# Nanobody mutations against a Eubacteriales peptidase-domain protein

Target, a peptidase S24/S26A/S26B/S26C domain-containing protein from Eubacteriales: MHKASVRLEQLMPIILEQIKAGESVQFTPQGTSMRPTIYGGRDQVVLSALPEKLRKYDLPLYRRDNGQYVLHRILKVGESYTCIGDNQYEYEEGVRQDQMLALAKGFIRKGKYHSVDSVSYKCYCRFWHYTRFLRHFWYWLCGGIKRRTAKLFGKGK

Starting nanobody (VHH): QVQLQESGGGLVQAGGSLRLSCAASGRTDGIQIVAWFRQTPGKEREFVAAISWSGKSKLYADSVKGRLTISRGNAKNTVSLQMNVLKPDDTAVYYCAANGSLNGGYFDYWGQGTQVTVSS

Predicted starting complex, target first:
Amino acid sequence: MHKASVRLEQLMPIILEQIKAGESVQFTPQGTSMRPTIYGGRDQVVLSALPEKLRKYDLPLYRRDNGQYVLHRILKVGESYTCIGDNQYEYEEGVRQDQMLALAKGFIRKGKYHSVDSVSYKCYCRFWHYTRFLRHFWYWLCGGIKRRTAKLFGKGK
Amino acid sequence: QVQLQESGGGLVQAGGSLRLSCAASGRTDGIQIVAWFRQTPGKEREFVAAISWSGKSKLYADSVKGRLTISRGNAKNTVSLQMNVLKPDDTAVYYCAANGSLNGGYFDYWGQGTQVTVSS
């Protein structure tokens, strides 16, 4: 029997209702956009209700206008939000408050719960953000080096 | 890792009732949402109802509101779908599915289905 998908729109009401009832919802996100903070397919994220105000470094669940659900980090707060995955280098600007659905309060890695309120996590988020430029530059540089060495040696590389 | 088995299908007259059951086995500790879908020949599968694994939150399609009730079953790792005031339009193969993904609405595990036939 083939695996089938359903529109996430149909499932979101039950998830939001659990959150409104004061429950936290665990799910296993997919993809690589939040590595190394969250490994898709392996780690679980604990979602809870939105606070009155979202802040820089918060990890909300939001819905893009195309219907896609996204779990990315806020890096700028203004009239709208600027978001990005921890493993990405291109910012998503113009995310509106009415697109926000839930907030990650923690995650489960190898069976252990990690709160987003811990000091170590807060330090990690800031360190990871402020080193993004260096990581992006190193990534670009290593790609160029690999292409150049493959040309010089000429075989299978 | 998770196996789902539906039961309780059959033939019933319009206005009647039927109770479907979905039993989950294997590694059920990862289940968060269980849903029922139905499919008529030539059409895509249609969402019917969903329940959180805790049993506290439920969702129904508009076409079945007030007539169908989803709940956790009495037996361990089961989910029930009570179907009342059945109509011929409810005739379909009913599938149980488990584990929704927020990144795509994807259900990983599906049962084989159970036929429900409502005669007029």

The site lies near the target's N-terminus, where a loop (H2 to R7) leads into a helical stretch bearing L11, I14, I15 and Q18, beside a strand formed by V25, Q26 and F27. Initially, the nanobody's CDR1 contacts the strand, CDR2 meets the helix, CDR3 touches all three elements, and framework residues meet the N-terminal loop. Numbering is sequential along each chain, with no antibody scheme applied.

All structures and outcomes described here are computed, and none has been measured. Each design is compared with the working design, the best one up to that point.

## 1. L102F+Y106D

With L102F+Y106D in CDR3, predicted affinity is much higher, and this becomes the working design. L102 touched target I15 and F27; F102 also reaches V25 and forms backbone hydrogen bonds with target Q26 and T28. The neighbouring binder S101 gains hydrogen bonds to the same stretch. Y106 lay against target K3, A4 and S5, whereas D106 only grazes K3 and A4. The larger ring at 102 plausibly fills the hydrophobic patch between helix and strand, but this design cannot separate the two mutations.

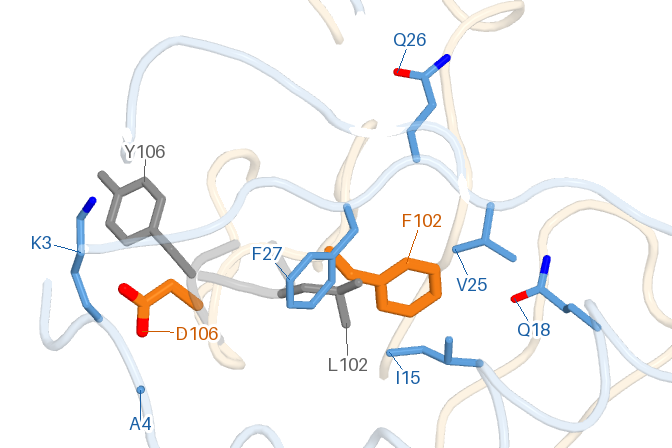
L102F+Y106D near target K3, A4, I15, V25 and F27, with the old binder laid onto the new pose, old side chains gray, new ones orange and target residues blue. Each close-up shows one of several predicted models, with close polar atoms joined by dashes; a bond that most other predictions lack is treated as absent in the text.

## 2. S52L

S52L in CDR2 lowers predicted affinity and is not kept. Serine touched target Q18, and leucine adds I14. Other contacts rearrange: binder I33 loses target I14, F37 loses V6, and S54 trades its hydrogen bond to target E23 for one to Q18. The added bulk appears to displace neighbouring contacts.

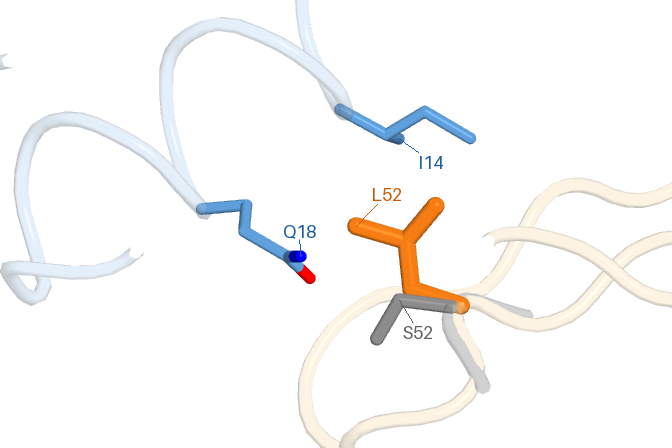
S52L beside target I14 and Q18.

## 3. S101A

Predicted affinity is higher with S101A in CDR3, which joins the working design. Serine made hydrogen bonds to target Q26 and T28. Alanine gives these up, stays against Q26 and adds contact with Q44. A buried hydroxyl must repay the cost of shedding water, so a methyl group may be the better fit here.

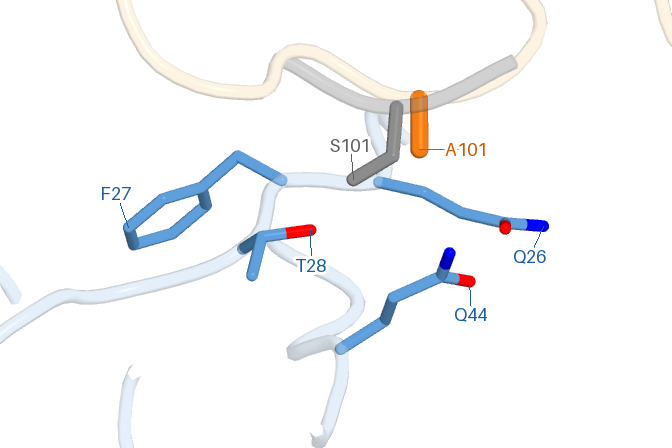
S101A with target Q26, F27, T28 and Q44.

## 4. N103S

N103S, also in CDR3, gives much lower predicted affinity and is discarded. Both asparagine and serine lie against target T28 and hydrogen-bond to Q30. The longer amide may offer better geometry, but the contacts themselves do not explain the drop.

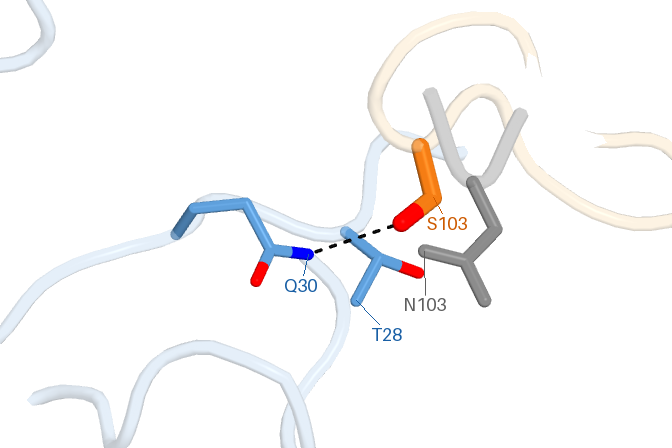
N103S next to target T28 and Q30.

## 5. G100T

G100T in CDR3 raises predicted affinity and is carried forward. Threonine, like glycine, makes only marginal contact with target Q26, and the visible gain is elsewhere, between binder L59 and target P13. A branched residue may steady the loop by restricting its backbone, though the contacts do not establish this.

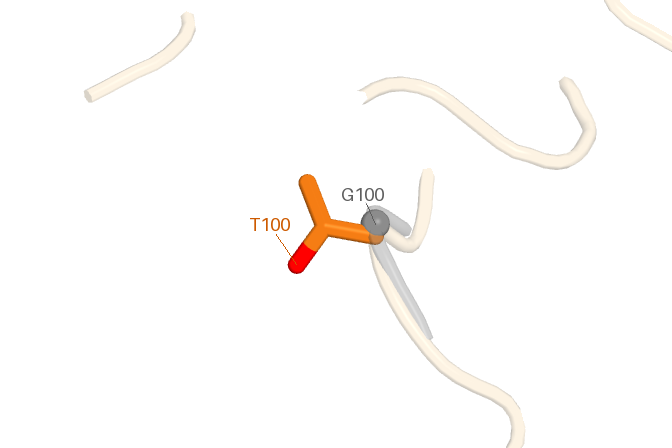
G100T, with no target residue close enough to be drawn.

## 6. Q32L+S57R

For Q32L+S57R, in CDR1 and CDR2 respectively, predicted affinity is much lower, and neither mutation is retained. Q32 hydrogen-bonded to the backbone of target Q26, while S57 touched target I14 and E17 and bonded to the backbone of Q18. The mutant cannot be placed reliably on the target, so its contacts are unknown. Leucine has no side-chain hydrogen-bond donor and arginine needs far more room than serine; either could be responsible.

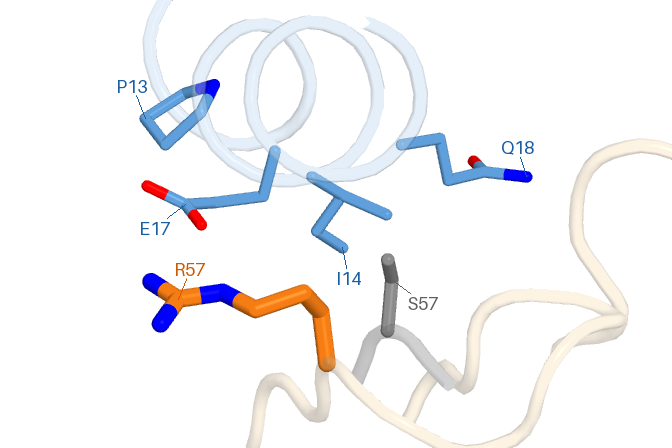
S57R with target P13, I14, E17 and Q18.

## 7. S54T+L59T

The CDR2 pair S54T+L59T gives much lower predicted affinity and is set aside. T54 still touches target E23 but lacks the hydrogen bond that serine made. L59 covered target L11, P13 and I14, whereas the shorter, more polar threonine reaches only I14. A polar contact and hydrophobic coverage disappear together, so their shares of the loss are unresolved.

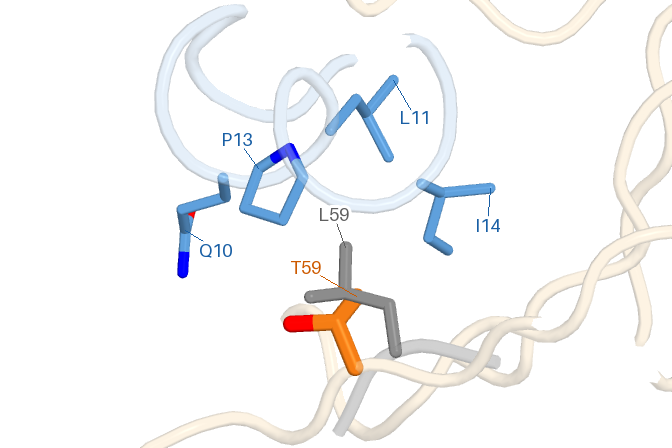
L59T near target Q10, L11, P13 and I14.

## 8. S57D

Predicted affinity falls sharply with S57D in CDR2, leaving the working design as it was. Aspartate stays against target I14 and E17 but loses serine's hydrogen bond to the Q18 backbone. Binder S54 also loses its bond to target E23, and L59 leaves P13 and I14. The position seems to need serine's compact hydroxyl, and a negative charge beside target E17 may add to the cost.

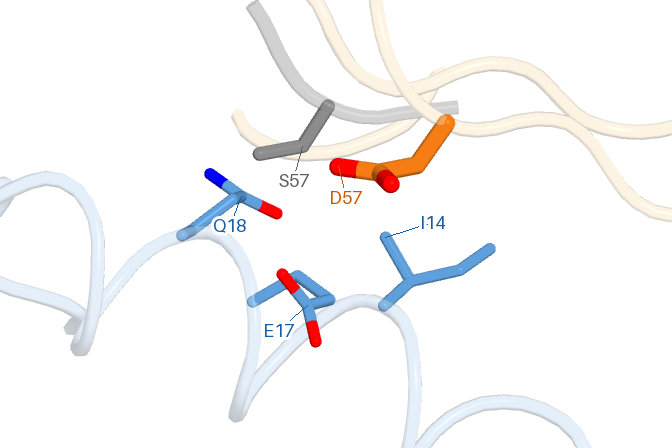
S57D beside target I14, E17 and Q18.

## 9. K58R+D106N

K58R+D106N leaves predicted affinity about the same and is not adopted. In CDR2, arginine, like lysine, only skims target I14 and E17. In CDR3, asparagine keeps aspartate's faint contact with target K3 and also brushes S5. Both positions are peripheral, which may explain why conservative replacements have little net effect.

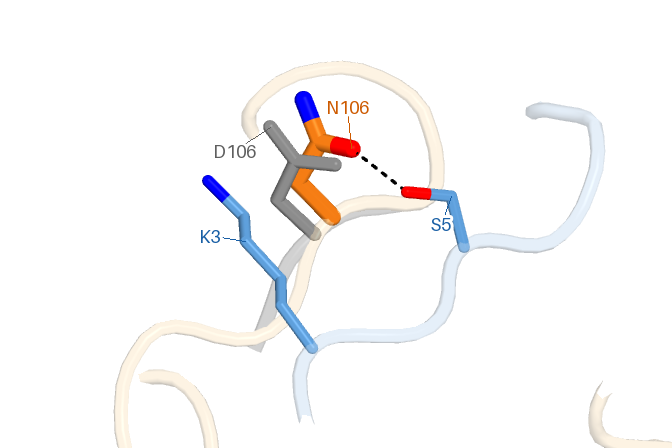
D106N near target K3 and S5.

## 10. G105F

With G105F in CDR3, predicted affinity is much lower, so glycine stays. G105 sat lightly against target A4, V6, R7, L8 and L11, whereas phenylalanine rests on R7 alone. Binder A101 loses target Q44, N103 loses its packing against T28, and L59 loses I14. These scattered losses suggest that a large side chain changes how the loop sits.

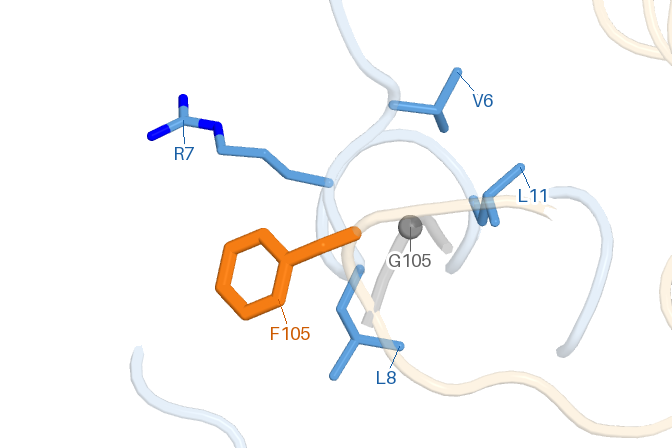
G105F with target V6, R7, L8 and L11.

## 11. I33F

The CDR1 mutation I33F greatly lowers predicted affinity and is dropped. Isoleucine touched target I14, and phenylalanine extends to Q18 as well. However, binder S57 loses both target E17 and its bond to the Q18 backbone, and L59 loses P13. The ring probably crowds the helix face that CDR2 also uses.

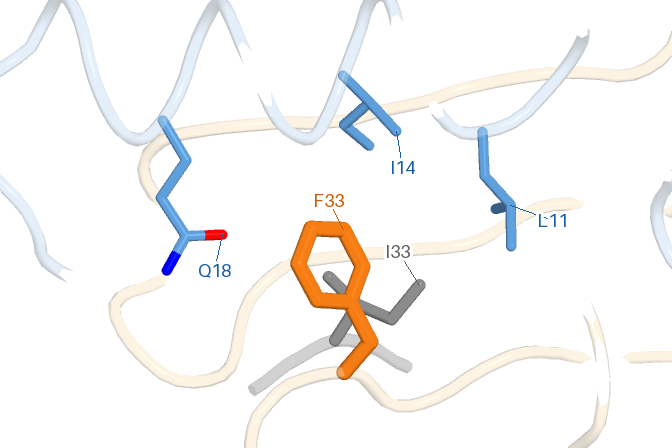
I33F near target L11, I14 and Q18.

## 12. G105K+D106G

Predicted affinity is much lower for G105K+D106G in CDR3, and the pair is not kept. K105 grazes only target A4 and V6, and position 106 shifts its faint contact from target K3 to V6. As with G105F, binder A101 loses target Q44 and N103 no longer rests against T28. The shared pattern points toward position 105, although added flexibility at 106 could contribute.

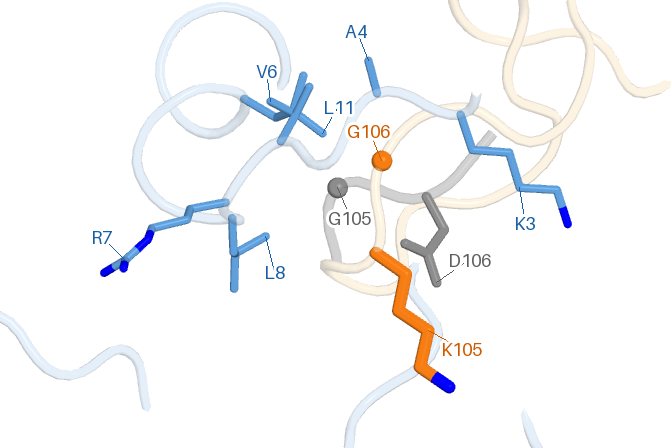
G105K+D106G with target K3, A4, V6, R7, L8 and L11.

## 13. G104D

G104D in CDR3 makes little difference to predicted affinity, and the working design stands. Glycine lightly touched target L8 and L11; aspartate is similarly loose against A4, V6 and L8. Nearby, binder F37 shifts from target A4 to S5, W110 gains S5, and D106 gains A4. The loop appears to accommodate this side chain without net benefit.

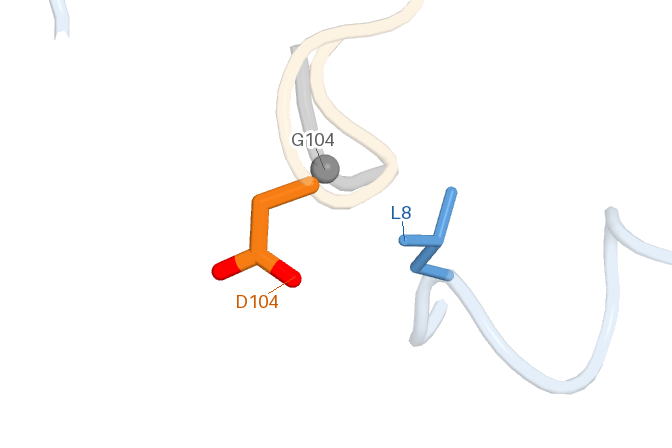
G104D near target L8.

## 14. S57T

S57T in CDR2 yields lower predicted affinity and is not carried forward. Threonine touches target E17 and Q18 but loses serine's contact with I14 and its hydrogen bond to the Q18 backbone. Aspartate lost the same bond, which suggests a fit so close that even an added methyl group disturbs it.

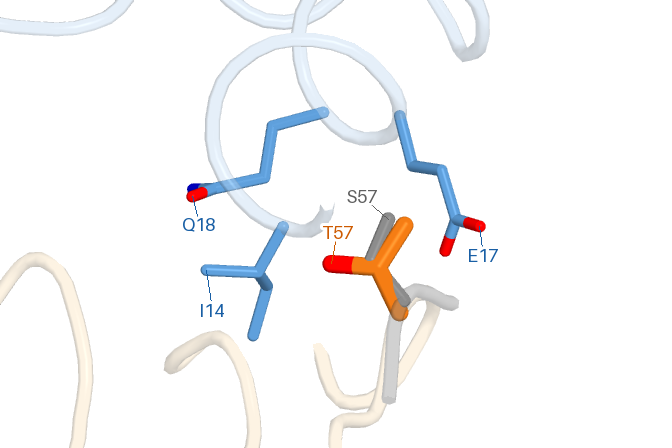
S57T beside target I14, E17 and Q18.

## 15. G105M

G105M in CDR3 gives much lower predicted affinity, and glycine is again retained. Of the target residues that glycine bordered, methionine brushes only V6. Aromatic, charged and flexible hydrophobic replacements have all fared poorly, the charged one in a double mutant. The likely requirement is glycine's small size or backbone freedom.

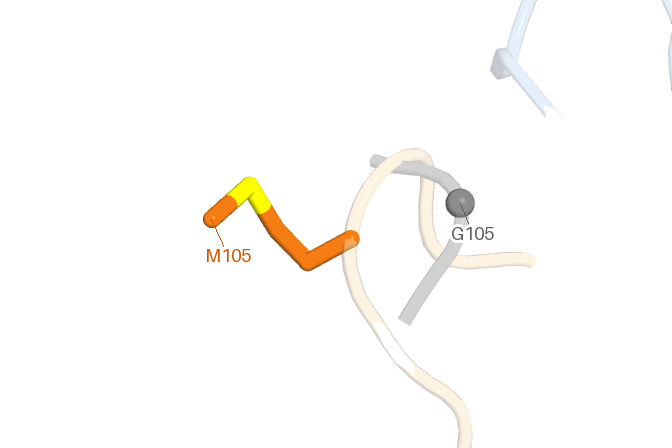
G105M with the old binder laid onto the new pose and no target residue close enough to be drawn.

## 16. F102Y

Predicted affinity is essentially unchanged by F102Y in CDR3, so phenylalanine remains. Tyrosine keeps the contacts with target L11, I15, V25 and F27 and the backbone bonds to Q26 and T28. It adds a hydrogen bond to target Q18, while binder I33 loses I14. The shared ring seems to matter more than the hydroxyl.

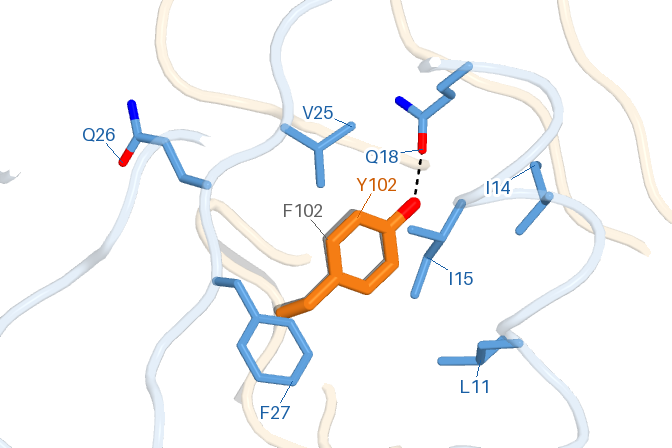
F102Y with target L11, I15, Q18, V25 and F27.

## 17. F102L

Reverting this CDR3 position with F102L makes predicted affinity much lower, and the reversion is not kept. Leucine retains target I15, F27 and the backbone bonds to Q26 and T28, and gains L8, but loses L11 and V25. Binder S57 also loses its bond to target Q18, L59 loses P13, and A101 loses Q44. This single mutation isolates the value of the ring and suggests that L102F supplied much of the gain in design 1.

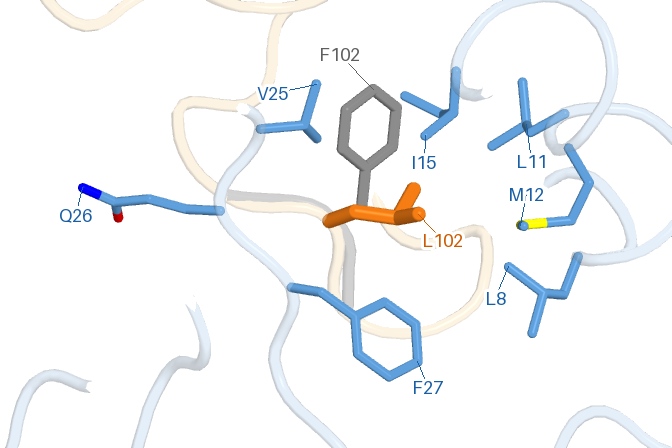
F102L with target L8, L11, I15, V25 and F27.

## The final design and what the target favors

The best design overall is design 5, which carries G100T+S101A+L102F+Y106D. Its predicted affinity is much higher than that of the starting nanobody, and its interface is modelled with moderate confidence.

Final sequence: QVQLQESGGGLVQAGGSLRLSCAASGRTDGIQIVAWFRQTPGKEREFVAAISWSGKSKLYADSVKGRLTISRGNAKNTVSLQMNVLKPDDTAVYYCAANTAFNGGDFDYWGQGTQVTVSS

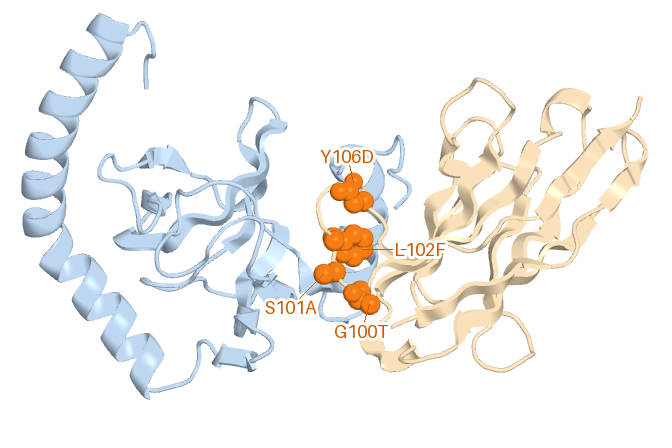
The whole final complex, with the target pale blue, the binder pale orange and side chains that differ from the start as orange spheres.

The predictions favor an aromatic residue, phenylalanine or tyrosine, at binder position 102, covering target L11, I15, V25 and F27 while its backbone pairs with Q26 and T28. Around it, they favor threonine over glycine at 100, alanine over serine at 101, asparagine over serine at 103, and glycine at 105. Binder positions 58, 104 and 106 appear tolerant of the milder replacements tried.

Along the target helix, the predictions favor serine at binder positions 52 and 57 and isoleucine at 33. Binder Q32 and S54, which hydrogen-bond to target Q26 and E23, and the hydrophobic L59 also seem worth preserving, though each was changed only in a pair. Framework F37, R45 and W110 contact the target's N-terminal loop and were not varied.

The changes to avoid are extra bulk at binder positions 33, 52, 57 and 105, a negative charge at 57 beside target E17, and loss of the ring at 102. In these models, a larger side chain that gains a local contact often costs others across the interface.